Sequence changes in a nanobody against a DUF3892 domain-containing protein

The target is a DUF3892 domain-containing protein from unclassified Chloroflexota.

Target sequence: MKKNKFDGVLEAVRVDQNDQLLLAKIYEKRGVVWSDHFLVNREDFIQRIKNGNVFVVGTRQYKLGSSFETSDSVQLSLNNEQAYIRLDQENSPSDNLKNLPRF

Starting nanobody binder, numbered sequentially along the chain: QVQLQESGGGLVQPGGSLRLSCIASGRTSSIIYMGWFRQVPGKERTFVSGILSSGDSTYYVNSVKGRFTISRDRAKNTVYLQMNSLKPEDTAVYYCAAILFGALEKYWGQGTQVTVSS

The predicted pose of the binder on its target:
């Protein structure tokens, strides 16, 4: 099995009418195990990334232990003291959450 | 694909100061975040301070705000942590970390010991 190198997994998002993140459904690494999914608001999610936690987009696979199928890294774009959540390389003043499931 | 080298740790008295340095080499153009973490024996590494490459925004854990200052020298690929008003509870091994664009993990240095004791 592939070792999970990242600190957290972003599984799905709730967005506002402008497709900007309101809630993130995530898993977090806790030592050698992973949490069940839980919801964090925009500010809490951004703060986790600001604290140097690496998040990737992914889904949990059905097995004992913690196994994820993953894709893009989650990045922050900073514009005029505002942080935006992006899955691309653009440094734009908006979120880009394109491939994430919405709930 | 990036190497990090910390320096500047040591033994100081309470109220003293130290400046830590972290020099990055390798694929440094891909670095989007550098930061400092610290670890006390038997506990996890915990966040101390970070700096984003775009915008130069800095972040601190509450217990060090006003005492520690993170800064960088882009030309030297070096990040500094100026630690003032040191307290015994700041005693730890301090690690430099870097996140590269698209990376799935942090890259770590070897750590430098900071000991604050009378």
């Amino acid at each position: 099995m592939k070792k999970n190198k990242f600190d957290g997994v972003l599984e799905a998002v709730r967005v506002d009418q402008n497709d900007q993140l309101l809630l993130a459904k995530i898993y977090e690494k806790r030592g050698v195990v992973w949490s069940d999914h839980f919801l964090v608001n925009r500010e809490d999610f951004i703060q986790r990334i600001k604290n140097g936690n690496v998040f990737v987009v992914g889904t949990r696979q059905y097995k004992l232990g913690s196994s994820f199928e993953t894709s893009d890294s989650v990045q922050l774009s900073l514009n005029n003291e505002q942080a935006y959540i992006r899955l691309d390389q653009e440094n734009s003043p908006s979120d880009n959450l394109k491939n994430l499931p919405r709930f | 694909q990036v190497q990090l080298q910390e320096s500047g740790g040591g033994l100081v008295q309470p109220g003293g100061s130290l400046r830590l340095s972290c020099i990055a080499s390798g694929r440094t153009s891909s670095i989007i975040y550098m930061g400092w973490f610290r670890q006390v024996p038997g506990k996890e590494r915990t966040f101390v301070s970070g700096i984003l490459s775009s915008g130069d925004s800095t972040y601190y854990v509450n217990s060090v705000k006003g005492r520690f200052t993170i800064s960088r020298d882009r030309a030297k690929n070096t990040v500094y942590l100026q630690m003032n008003s040191l307290k015994p509870e700041d005693t730890a091994v301090y690690y430099c970390a870097a996140i590269l664009f698209g990376a799935l993990e942090k890259y770590w240095g070897q750590g430098t010991q900071v000991t604050v004791s009378s």

Every structure and binding effect described here is a computed prediction, not a measurement.

1. Problem: Binder Y33 lies against target K50 and G52, hydrogen-bonding to their backbones. Binder I99 rests on target G52 and V54, and binder I32 grazes target Q75. Is I32S+Y33S+I99D predicted to bind more tightly or more loosely than the start? Solution: Far more loosely, so the start remains the current lead. No reliable pose emerges. Losing the ring or placing a charge beside valine could each be costly.

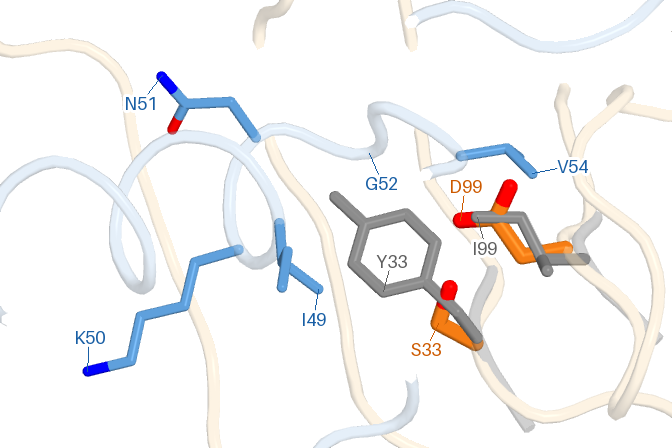
Y33S+I99D overlaid on the earlier pose near target K50, G52 and V54, with old side chains gray, new ones orange and target residues blue. Each close-up shows one of several predicted models, with close polar atoms joined by dashes; the text counts only contacts that most of the models share.

2. Problem: Binder L52 and Y59, in CDR2, touch target L78 and K50 respectively. Binder L104, in CDR3, touches target V56 and pairs backbones with F6. Is L52M+Y59I+L104Y an upgrade or a downgrade? Solution: A large predicted upgrade, and this becomes the current lead. M52 adds target L76, and I59 keeps target K50. Y104 retains the old contacts, nestles against target F6, T70 and S71, and hydrogen-bonds to T70 and the S71 backbone. Broader coverage probably helps, though no single change can be credited.

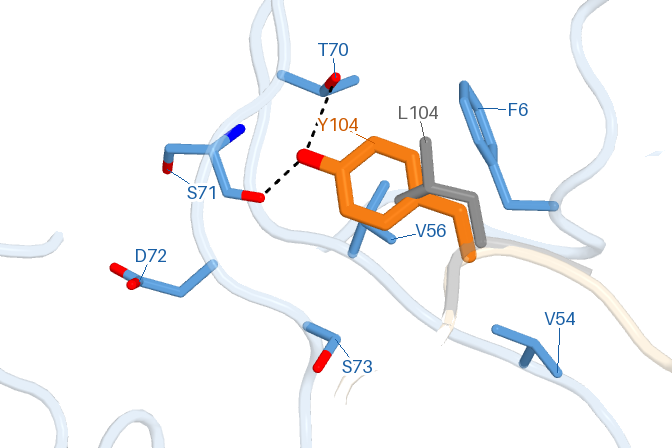
L104Y beside target F6, V56, T70 and S71.

3. Problem: Binder S57 skims target L78, binder I59 meets target K50, and binder I99 covers target G52 and V54. Can S57R+I59E+I99L be regarded as beneficial? Solution: No, it is predicted to be highly detrimental and is dropped. The binder cannot be placed with confidence. New charges may disturb nonpolar packing, or leucine may fit poorly where isoleucine sits.

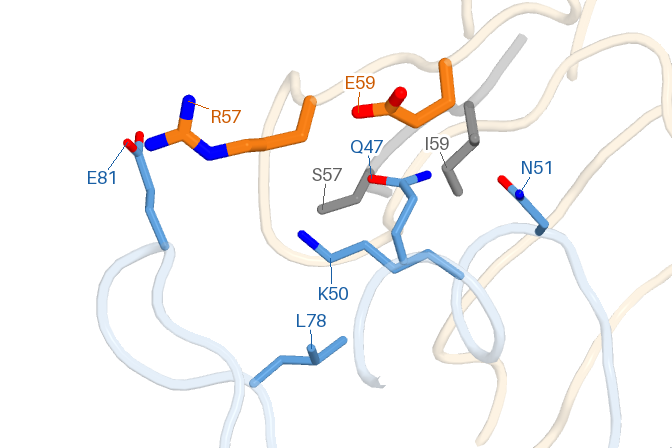
S57R+I59E near target Q47, K50, L78 and E81.

4. Problem: Binder I99, in CDR3, sits against target G52 and V54. Should I99F go into affinity maturation? Solution: No, it seems to undermine predicted binding severely. No dependable complex is found. Both side chains are hydrophobic, so the likely difficulty is fitting a large ring so close to the target's strand.

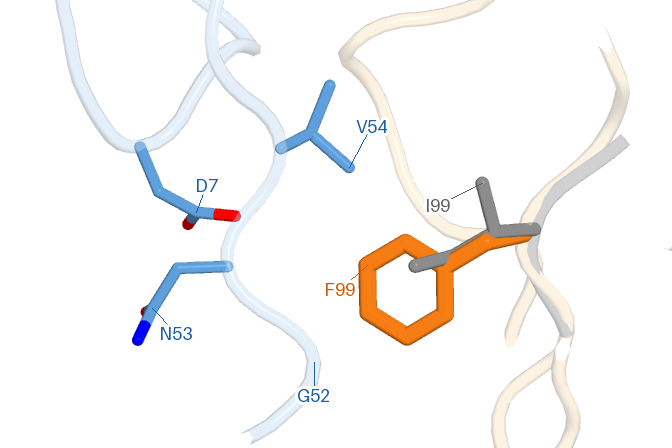
I99F overlaid on the earlier pose near target G52, N53 and V54.

5. Problem: The backbone of binder G102, in CDR3, hydrogen-bonds to target S73. How would G102Y affect the interaction? Solution: It is expected to weaken it greatly, so glycine stays. The new contacts are uncertain. Glycine may allow a turn or a close approach that tyrosine prevents.

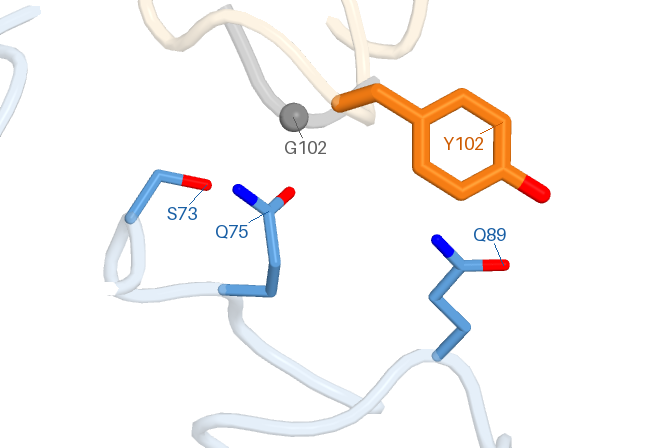
G102Y overlaid on the earlier pose near target S73, Q75 and Q89.

6. Problem: Binder E105, in CDR3, leans on target K5. What is the predicted effect of E105W on binding? Solution: Negative, and strongly so. The design has no convincing pose and is discarded. Tryptophan may be too bulky, and it removes a negative charge that could complement the lysine.

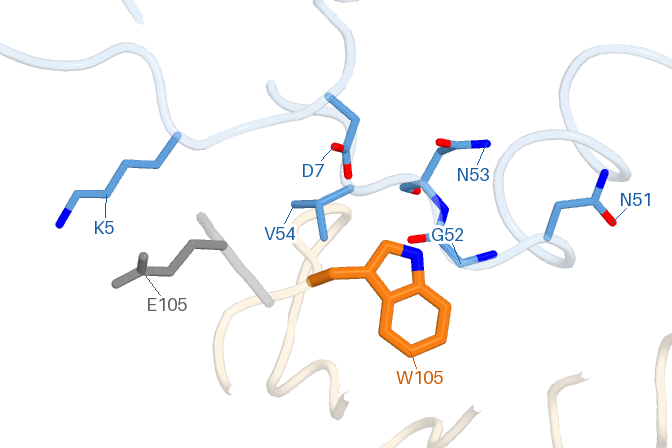
E105W overlaid on the earlier pose near target K5, D7 and N53.

7. Problem: Binder K106, in CDR3, forms a salt bridge with target D7 and a hydrogen bond to the G52 backbone. Binder I59 touches target K50, and binder I99 touches target G52 and V54. Is I59Y+I99V+K106E predicted to bind more tightly or more loosely than the current lead? Solution: Much more loosely, and it is set aside. No trustworthy placement results. Repulsion between E106 and target D7 is plausible, although the other changes may contribute.

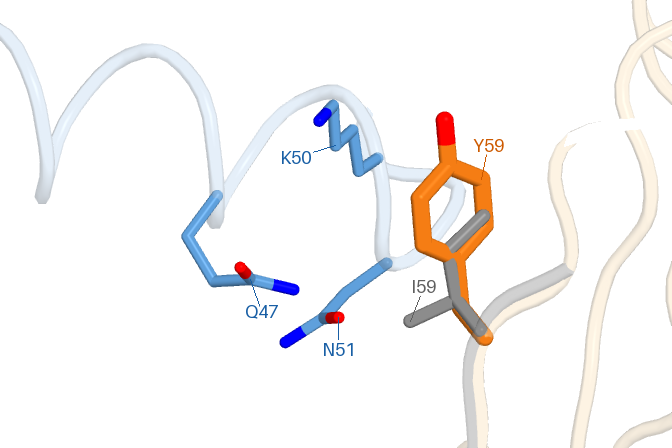
I59Y overlaid on the earlier pose near target Q47, K50 and N51.

8. Problem: Binder I59 and E105 contact target K50 and K5 respectively, while binder K106 holds target D7 and G52. Is I59E+E105Q+K106N an upgrade or a downgrade? Solution: A predicted downgrade, so the current lead stands. The binder docks differently: E59 forms a salt bridge with target R14 and touches L22, while Q105 brushes target F38. N106 lies on target F38 and L39, hydrogen-bonding to the latter's backbone. Losing the original charge pairing may encourage this move.

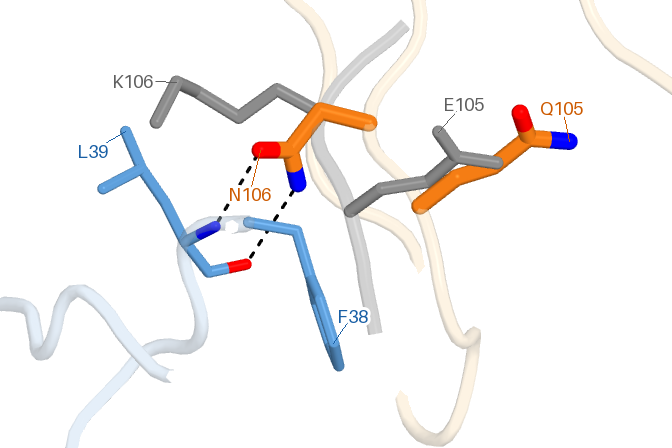
E105Q+K106N beside target F38 and L39, with the old binder overlaid on the new pose.

9. Problem: Binder S54, in CDR2, rests against target L78. Can S54A be regarded as beneficial? Solution: No, it is predicted to be about neutral and is not kept. A54 still meets target L78, suggesting that the serine hydroxyl matters little. Elsewhere, binder Y104 loses its hydrogen bond to target T70 at no evident cost.

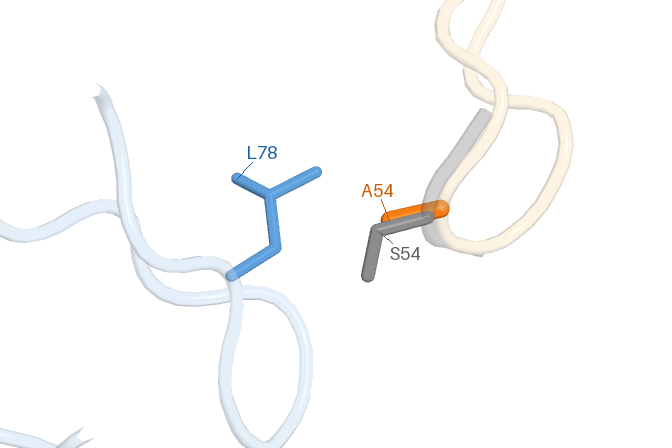
S54A beside target L78.

10. Problem: Binder F101, in CDR3, lies against target Q75 and Q89. Should F101Q go into affinity maturation? Solution: Yes, it seems to boost predicted binding, and this design becomes the current lead. Q101 gives up target Q75 but stays against Q89 and gains a hydrogen bond to its backbone. An amide probably suits this polar patch better than a phenyl ring.

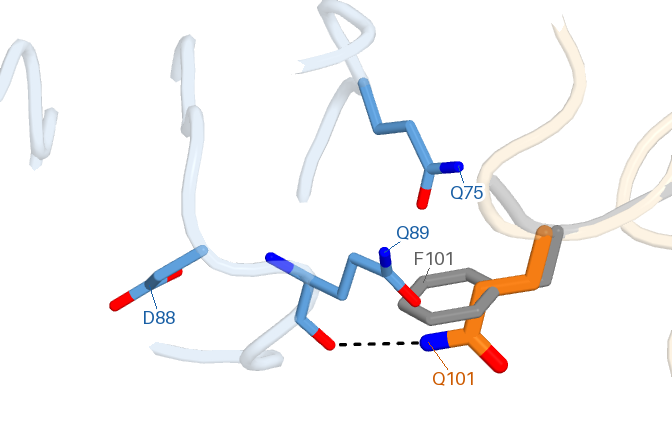
F101Q near target Q75, D88 and Q89.

11. Problem: Binder M52 nestles against L76 and L78 on a target strand. How would M52Q affect the interaction? Solution: It is expected to weaken it sharply, so methionine stays. No credible pose is obtained. Glutamine has a similar length, but its polar tip is probably a poor partner for leucines.

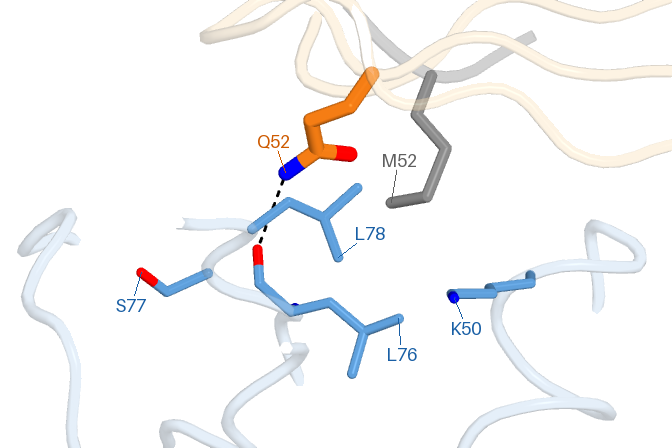
M52Q near target K50, L76 and L78.

12. Problem: Binder K106 links target D7 and the G52 backbone. What is the predicted effect of K106N alone on binding? Solution: Negative, by a wide margin, so lysine stays. The complex is left unresolved. Short, neutral asparagine cannot form the salt bridge and may not reach the backbone, which suggests that lysine anchors this pose.

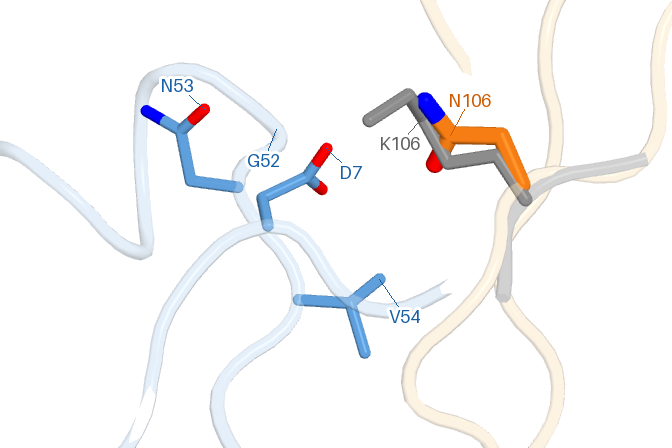
K106N overlaid on the earlier pose near target D7 and G52.

13. Problem: Binder I59 meets target K50, binder E105 meets target K5, and binder K106 bonds to target D7 and G52. Is I59Y+E105I+K106L predicted to bind more tightly or more loosely than the current lead? Solution: Far more loosely, and it is rejected. Its contacts cannot be assigned reliably. Nonpolar side chains at 105 and 106 probably cannot replace charged ones, though their effects are not separated from that of I59Y.

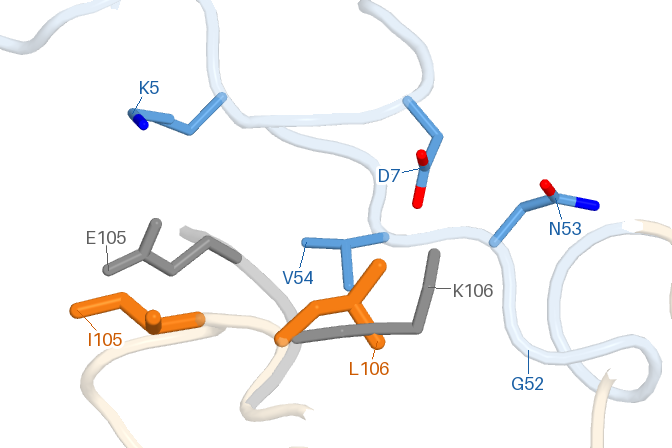
E105I+K106L overlaid on the earlier pose near target K5, D7 and G52.

14. Problem: Binder Y104 touches target F6, V56, T70 and S73, hydrogen-bonding to T70 and the backbones of F6 and S71. Is Y104P an upgrade or a downgrade? Solution: A large predicted downgrade, and it is not adopted. No clear pose appears. Proline removes the aromatic ring and lacks a backbone NH, so it probably disrupts both the packing and the pairing with target F6.

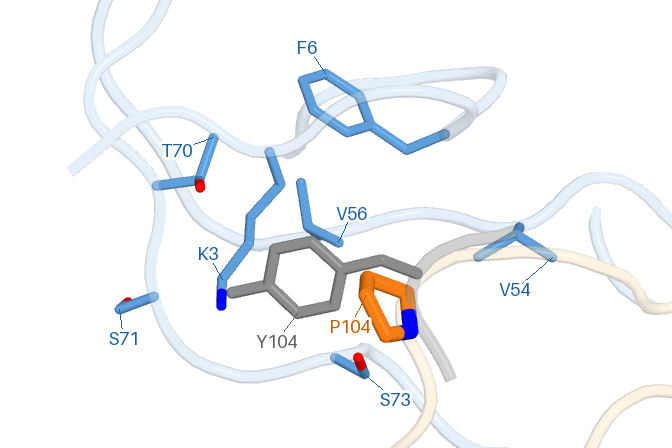
Y104P near target F6, V56, T70 and S71.

15. Problem: Binder I59 contacts target K50, binder A103 grazes target V54, S73 and Q75, and binder Y104 covers the patch around target F6 and T70. Can I59L+A103S+Y104R be regarded as beneficial? Solution: No, it is predicted to be very detrimental, and the current lead holds. L59 and S103 keep the old contacts. R104 preserves the hydrogen bonds but packs against only target V56, and binder Y33 loses its packing against target K50. Reduced packing or the added charge may be responsible.

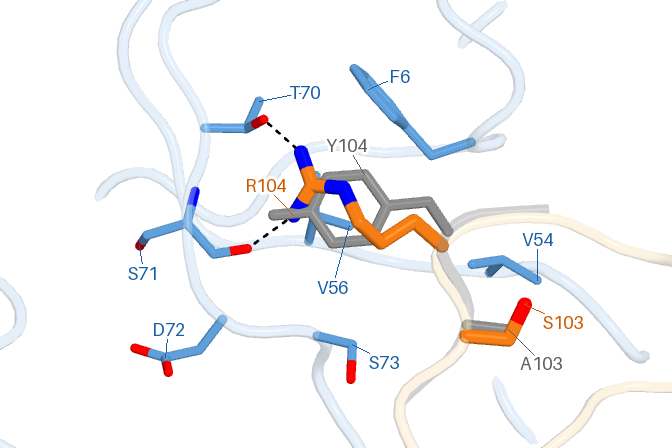
A103S+Y104R near target F6, V54, V56, T70 and S73.

16. Problem: Binder S57 skims target K50 and L78, binder Q101 bonds to target Q89, and binder Y104 engages target F6, V56, T70, S71 and S73. Should S57I+Q101N+Y104Q go into affinity maturation? Solution: It is optional, as predicted binding seems about the same, and it is not carried forward. I57 grazes target L78, and N101 hydrogen-bonds to target Q75. Q104 keeps target V56 and the bonds to the F6 and S71 backbones. The binder backbone gains hydrogen bonds from G102 to target S73 and Q75, and from A103 to target S73, perhaps offsetting the lost ring.

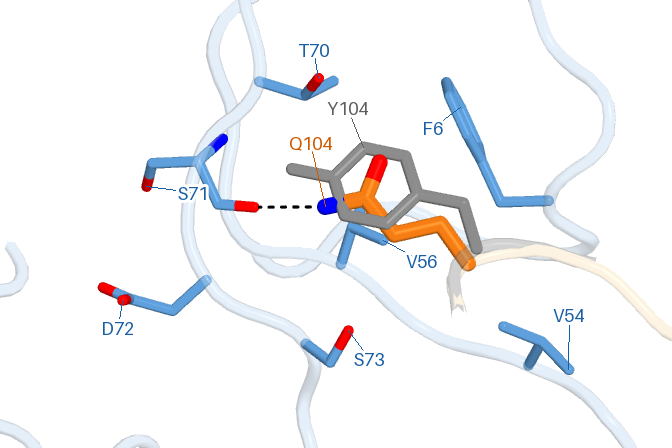
Y104Q near target F6, V56, T70 and S71.

The best design overall carries L52M+Y59I+F101Q+L104Y. It has a confidently modelled interface and is predicted to bind far better than the start.

Final sequence: QVQLQESGGGLVQPGGSLRLSCIASGRTSSIIYMGWFRQVPGKERTFVSGIMSSGDSTIYVNSVKGRFTISRDRAKNTVYLQMNSLKPEDTAVYYCAAILQGAYEKYWGQGTQVTVSS

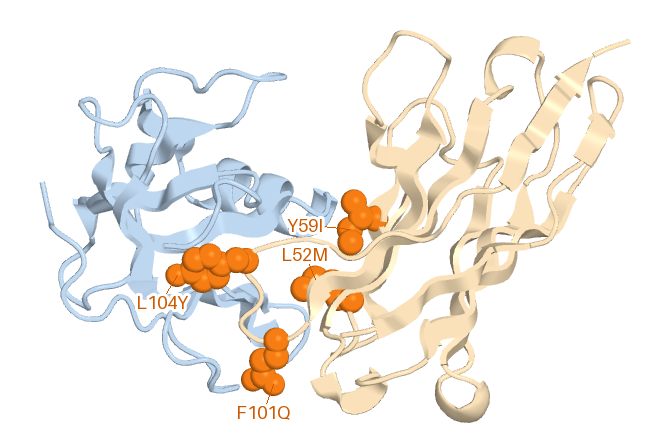
The whole final complex, with the target pale blue, the binder pale orange and side chains that differ from the start as orange spheres.

Against this target, the predictions favor a binder with lysine at 106 to reach target D7 and G52, and isoleucine at 99 against target G52 and V54. They also favor a hydrophobic side chain such as methionine at 52 for target L76 and L78, and glutamine over phenylalanine at 101 beside target Q89. Position 104 appears to need backbone pairing with target F6. Tyrosine adds broad packing there, although glutamine is tolerated alongside other changes. Binder G102 and E105 are worth preserving, as are Y33 and I59 beside target K50, though neither of the last two is tested alone. Binder position 54 accepts serine or alanine.

The predictions disfavor large rings at binder positions 99, 102 and 105, a polar amide at 52, proline at 104, and loss of the positive charge at 106.